# Design review: a minibinder against a Ligilactobacillus acidipiscis mobilization protein

Target sequence: MVLRLQRTQINFRLDETEYQKLTTSARAYGLTPSKYAQKLALDSRLVRPRLLPEKQQAAVRQLQGIGNNLNQIAKTAHIDPESVTADELQQLRLAVQKTWQLLK

Starting minibinder, 94 residues: MEKEKQFFEDLEEMLKGLSELEKKLQSKPGKDEIIETFFEALELYKKASKGLFDYLKEEARKQDDDYKEGEKFLPKEGPEWMIDFFFDFIEFGD

The predicted pose of the binder on its target:
Amino acid sequence: MVLRLQRTQINFRLDETEYQKLTTSARAYGLTPSKYAQKLALDSRLVRPRLLPEKQQAAVRQLQGIGNNLNQIAKTAHIDPESVTADELQQLRLAVQKTWQLLK
Amino acid sequence: MEKEKQFFEDLEEMLKGLSELEKKLQSKPGKDEIIETFFEALELYKKASKGLFDYLKEEARKQDDDYKEGEKFLPKEGPEWMIDFFFDFIEFGD
Repeated sequence: MVLRLQRTQINFRLDETEYQKLTTSARAYGLTPSKYAQKLALDSRLVRPRLLPEKQQAAVRQLQGIGNNLNQIAKTAHIDPESVTADELQQLRLAVQKTWQLLK
Repeated sequence: MEKEKQFFEDLEEMLKGLSELEKKLQSKPGKDEIIETFFEALELYKKASKGLFDYLKEEARKQDDDYKEGEKFLPKEGPEWMIDFFFDFIEFGD
């Protein structure tokens, strides 16, 4: 009698932006994209999905966008601080204000 | 409730903090101060994001007993990538 470990494959499609995010993250950890995605799935804790109220969904999207922009600006500021302007912070502040208004 | 109030307070603090940091950049500060200004903005963002994360977990618990069963597998404190993953998962209602 031979016991055999079975391996299965999951395939999914990514647009260019999603692909770049995955590969960049994987490279930061020294992993291939497939290994990184596998590690993420195995290490995550899944909860049953919930539909948030429309206002809260909008707030999450705004905060995620703000965080992505801040992270990019911080990286740019480390390399070339003079390329960063007050207008970029103003846009982030307005997004925070919009988030506040959506939830209030 | 208390988590919701804390989130709104954190968001208001972020709004006020970003306003002050914007004023700093308008004075055309030196290179090091520009960098410090954006790291301060990141800290405000991290605080507001944690507040939102905590608030959304409380709202989900109120609405579903199945969430209570899965809760014991959630990290109490997650690395930054786990917070982003959790937001994406909840936001889209998969």

The site was a largely hydrophobic, helical surface of the mobilization protein. Binder helix 1 ran along the target from A86 to L103, helix 2 covered the stretch from L52 to L89, and helix 4 reached L46, V60 and Q64. All structures and outcomes here were computed, and none was measured.

Each candidate carried a mutation in the binder and was compared with the template, the best design up to that point.

## The middle of helix 2

Y45->F was predicted to be neutral. The tyrosine had lain against target L63, I66, G67 and L70 and hydrogen-bonded to the backbone of L63. Phenylalanine lost the bond but kept that packing, which suggested that the ring mattered more than the hydroxyl. The binder shifted, adding a contact with target E82 while its F7 and E12 lost theirs with target L63 and W100. The template kept Y45.

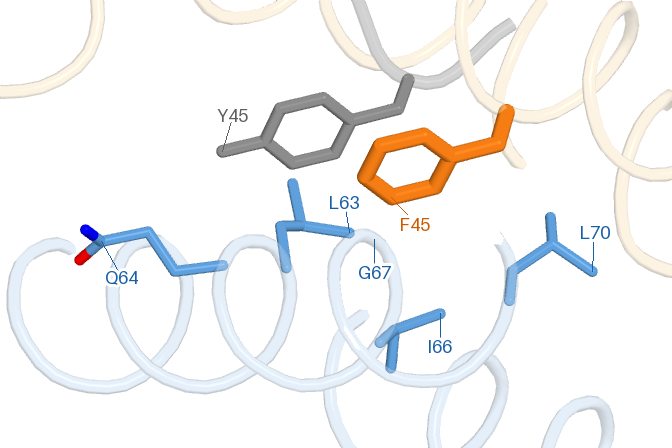
Y45->F beside target L63, I66, G67 and L70, with the old side chain gray, the new one orange and target residues blue. In every panel, a dashed line is a polar contact in that particular model; the discussion ignores those that don't recur across predictions.

Y45->I was predicted to be deleterious and was dropped. The complex could not be modelled with confidence, so no new contacts could be assigned. Since phenylalanine had been tolerated, the short, branched isoleucine probably could not replace a flat ring over the surface around target G67.

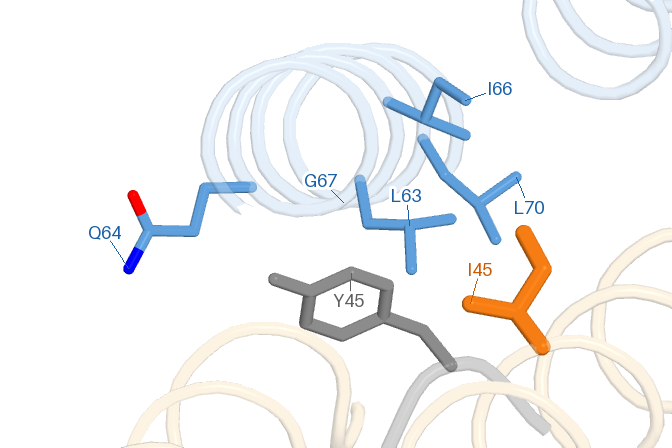
Y45->I with target L63, I66, G67 and L70.

## Helix 4

For M82->Y, the prediction was neutral. Neither side chain held a stable contact with the target, though the binder moved and its I35 met target H78. The mutation was not kept.

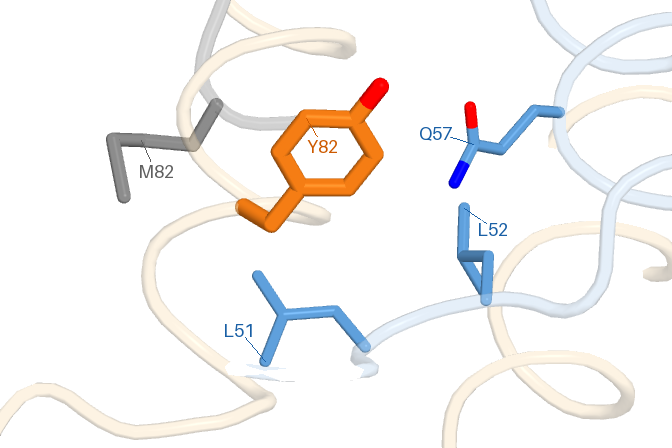
M82->Y near target L51, L52 and Q57, with the old binder laid onto the new pose.

F92->A was also predicted to be neutral. The ring had only grazed target R61, so removing it presumably cost little. Alanine made no lasting contact, and a repositioning brought binder A41 against target L70. The template was unchanged.

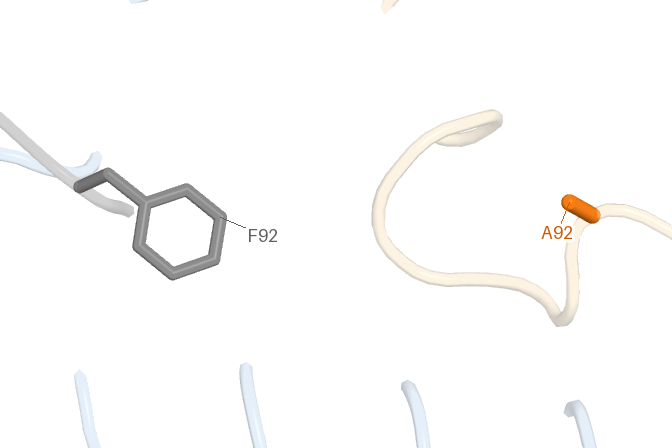
F92->A, with the old binder overlaid on the new pose and no target residue near enough to draw.

F87->N came out neutral in the prediction and was set aside. Phenylalanine had rested against target V60 and Q64, whereas asparagine found no regular partner in the shifted complex. That packing was apparently dispensable.

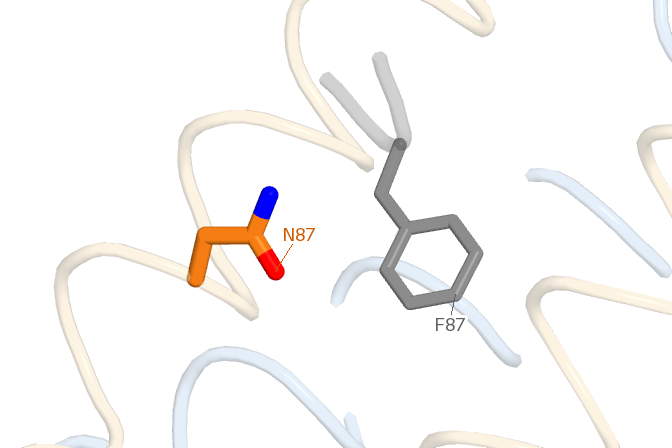
F87->N, with the old binder superimposed on the new pose and no target residue within drawing range.

W81->I was predicted to have a neutral effect. Tryptophan had no persistent target contact. With the binder reoriented, isoleucine touched target K21 and binder F92 reached target A74. These additions brought no clear advantage, and W81 stayed.

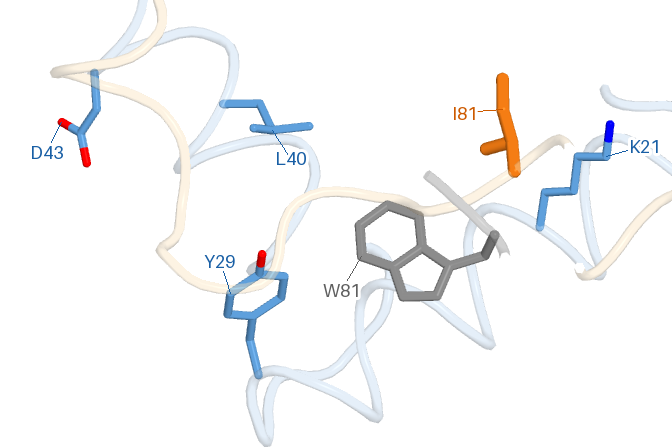
W81->I with target K21, Y29, L40 and D43.

## Helix 1 at target W100

The candidate with L11->I was predicted to be neutral. Both isomers leaned on target W100, and a change in placement brought binder L15 to that ring too. Either aliphatic shape seemed to serve, and the template retained leucine.

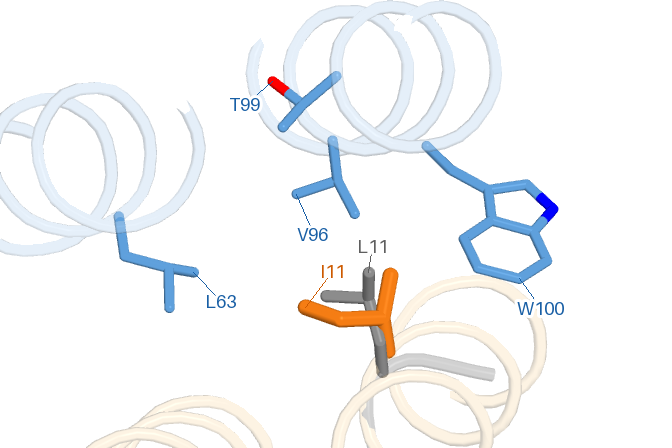
L11->I among target L63, V96, T99 and W100.

F8->L was predicted to be beneficial. Phenylalanine had contacted target W100 and L103, while leucine kept only L103. The binder settled differently, and its F38 gained a contact with target A74. The smaller side chain may have let the helices seat better, although the local contacts alone did not explain the gain. This candidate became the template.

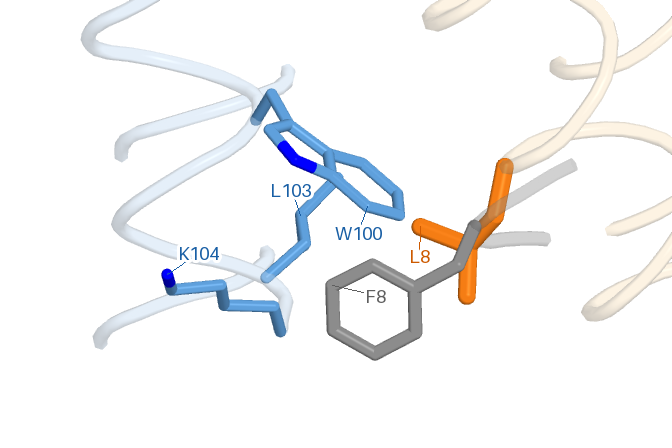
F8->L beside target W100, L103 and K104.

## Helix 2 around target A74 and A77

F38->I was predicted to be strongly beneficial. In the template, the ring had lain against target L70, I73, A74 and A77. Isoleucine kept I73 and A74, gave up the others and reached V84, while the accompanying shift brought binder K31 to target E82. A compact hydrophobic side chain plausibly fitted this patch of small and branched residues better than a rigid ring. I38 joined L8 in the template.

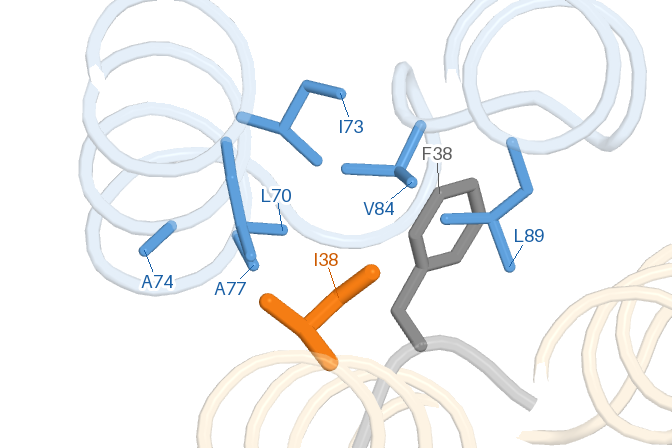
F38->I among target L70, I73, A74, A77, V84 and L89.

With I35->L, the predicted effect was neutral. Isoleucine had only brushed target A77 and P81, and leucine made fuller contact with A77 and H78 as the binder adjusted. Closer packing here did not translate into a better design, so I35 remained.

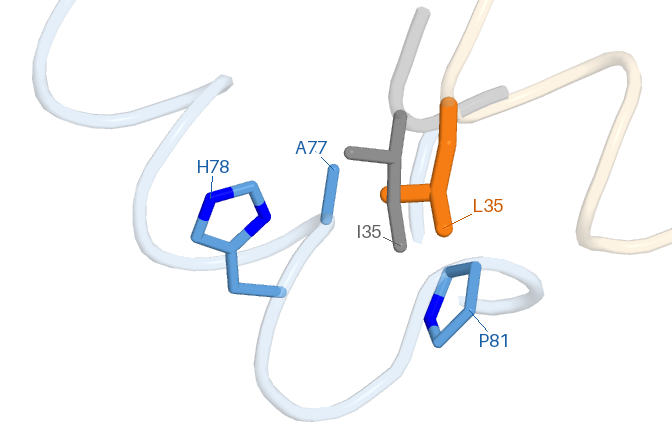
I35->L next to target A77, H78 and P81.

## The far end of helix 2

A60->N was predicted to be neutral and was not adopted. Neither residue engaged the target consistently, so the added amide apparently had nothing to bond with across the interface.

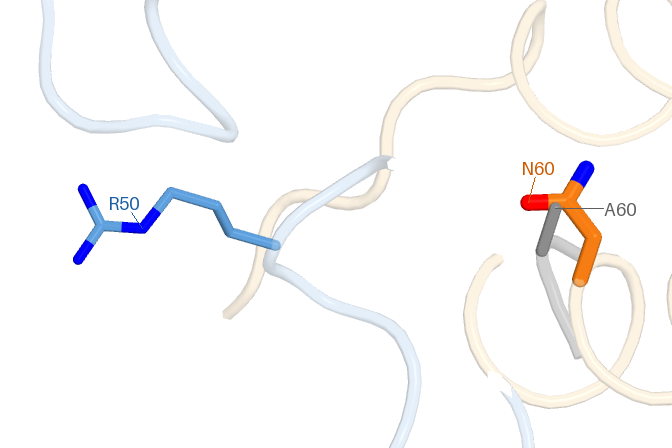
A60->N near target R50.

## Helix 1 at target W100 and L103

L8->F, which restored the starting residue, was predicted to be deleterious. Leucine had touched target L103, and phenylalanine added W100 again while altering the binder's placement. Leucine was thus favored both with and without I38, suggesting that the ring's bulk cost more than its extra contact returned. L8 stayed in the template.

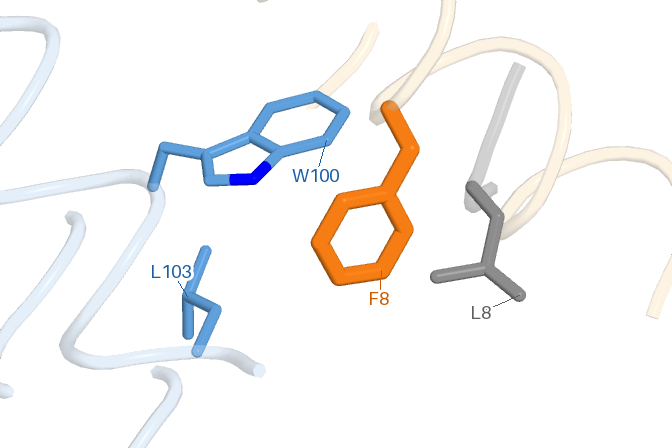
L8->F beside target W100 and L103, with the old binder laid onto the new pose.

## Helices 3 and 4

The prediction for D88->E was neutral. In the starting design, this helix 4 aspartate had hydrogen-bonded to target Q64, but in the current template it had no dependable partner. The longer glutamate found none either, despite some movement of the binder, and was not kept.

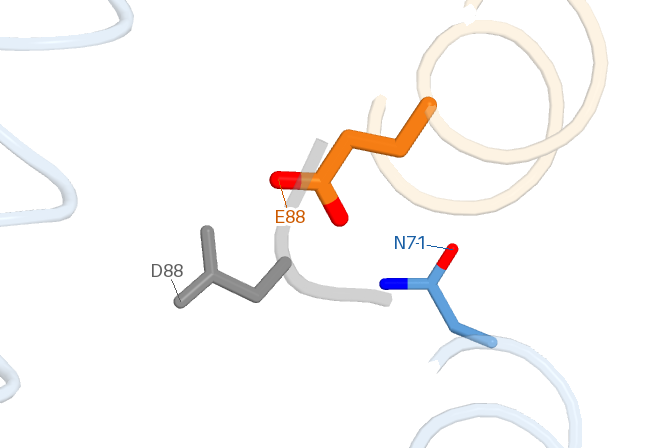
D88->E near target N71, with the old binder overlaid on the new pose.

E71->S, in helix 3, was likewise predicted to be neutral. The binder's position changed, but neither side chain had a sustained target contact, which probably explained why the charge could be spared. The template kept E71.

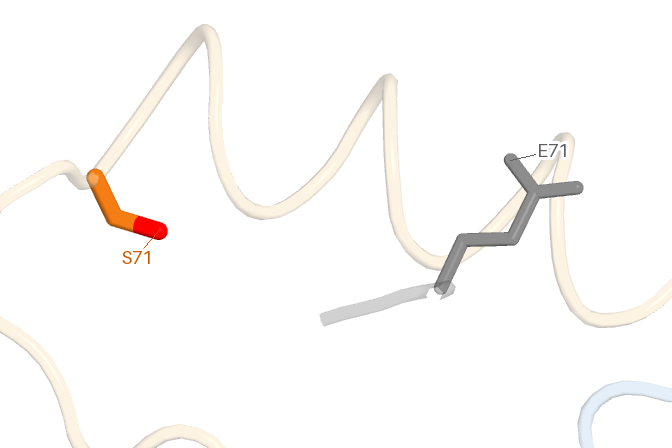
E71->S, with the old binder superimposed on the new pose and no target residue close enough to show.

## The two ends of helix 1

E22->D was predicted to be strongly deleterious. Glutamate had lain against target A86 and Q90, hydrogen-bonded to Q90 and formed a salt bridge with R93. Aspartate only skimmed those residues and L89. It carried the same charge but was one methylene shorter, so the likely problem was reach. E22 was retained.

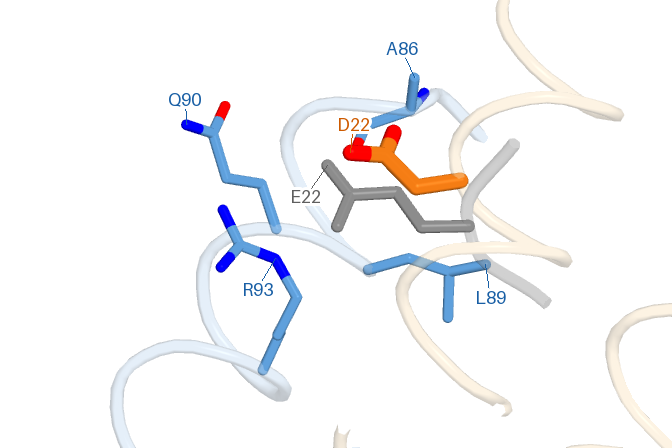
E22->D with target A86, L89, Q90 and R93.

For E4->K, the predicted effect was beneficial. Glutamate had made only glancing contact with target K55 and L103. Lysine lay against L103 and hydrogen-bonded to its backbone. As the binder shifted, its L8 gained target W100 and K104, and its L11 gained V96. The long side chain, with an amine able to donate a hydrogen bond, may have anchored this end of the helix near the target's C-terminus. The mutation was carried forward.

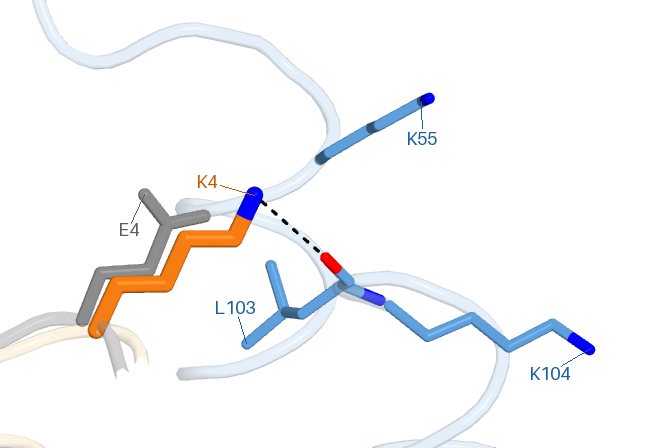
E4->K near target K55, L103 and K104.

## The complex as a whole

The best design carried E4->K + F8->L + F38->I. It was predicted to be far better than the start, and its interface was modelled with confidence.

Final sequence: MEKKKQFLEDLEEMLKGLSELEKKLQSKPGKDEIIETIFEALELYKKASKGLFDYLKEEARKQDDDYKEGEKFLPKEGPEWMIDFFFDFIEFGD

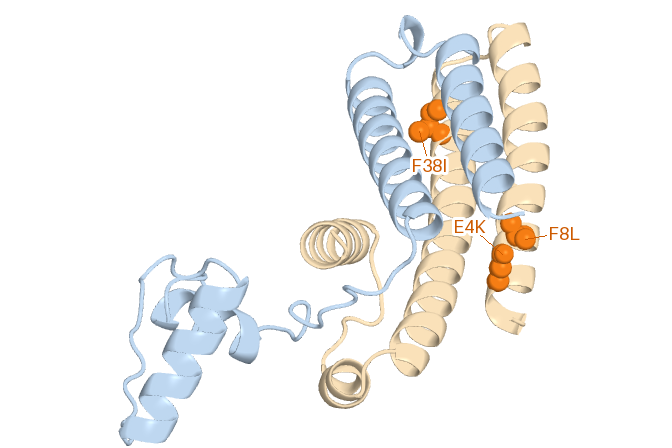
The whole final complex, with the target pale blue, the binder pale orange and the side chains that differ from the start as orange spheres.

## What the predictions favor

Along binder helix 1, the predictions favored a hydrophobic stripe with polar anchors at its ends. F7, L8, L11, M14, L15 and L18 covered target L63 and the stretch from L92 to K104, though only positions 8 and 11 were varied. Position 8 preferred leucine to phenylalanine, and position 11 accepted leucine or isoleucine. Lysine at 4 reached the backbone of target L103, and glutamate at 22 reached target R93.

On helix 2, the favored side chain depended on the patch beneath it. Position 38 preferred a compact isoleucine against target I73, A74 and V84. Position 45 favored an aromatic ring over target L63, I66, G67 and L70, with the hydroxyl optional. Binder L52, Y55 and L56 extended the interface toward target Q56 and V60 but were not tested.

The predictions argued against phenylalanine at 8 or 38, isoleucine at 45 and the shorter aspartate at 22. Mutations at 35, at 60 and in helices 3 and 4 made little difference, and an added contact alone was a poor guide to improvement.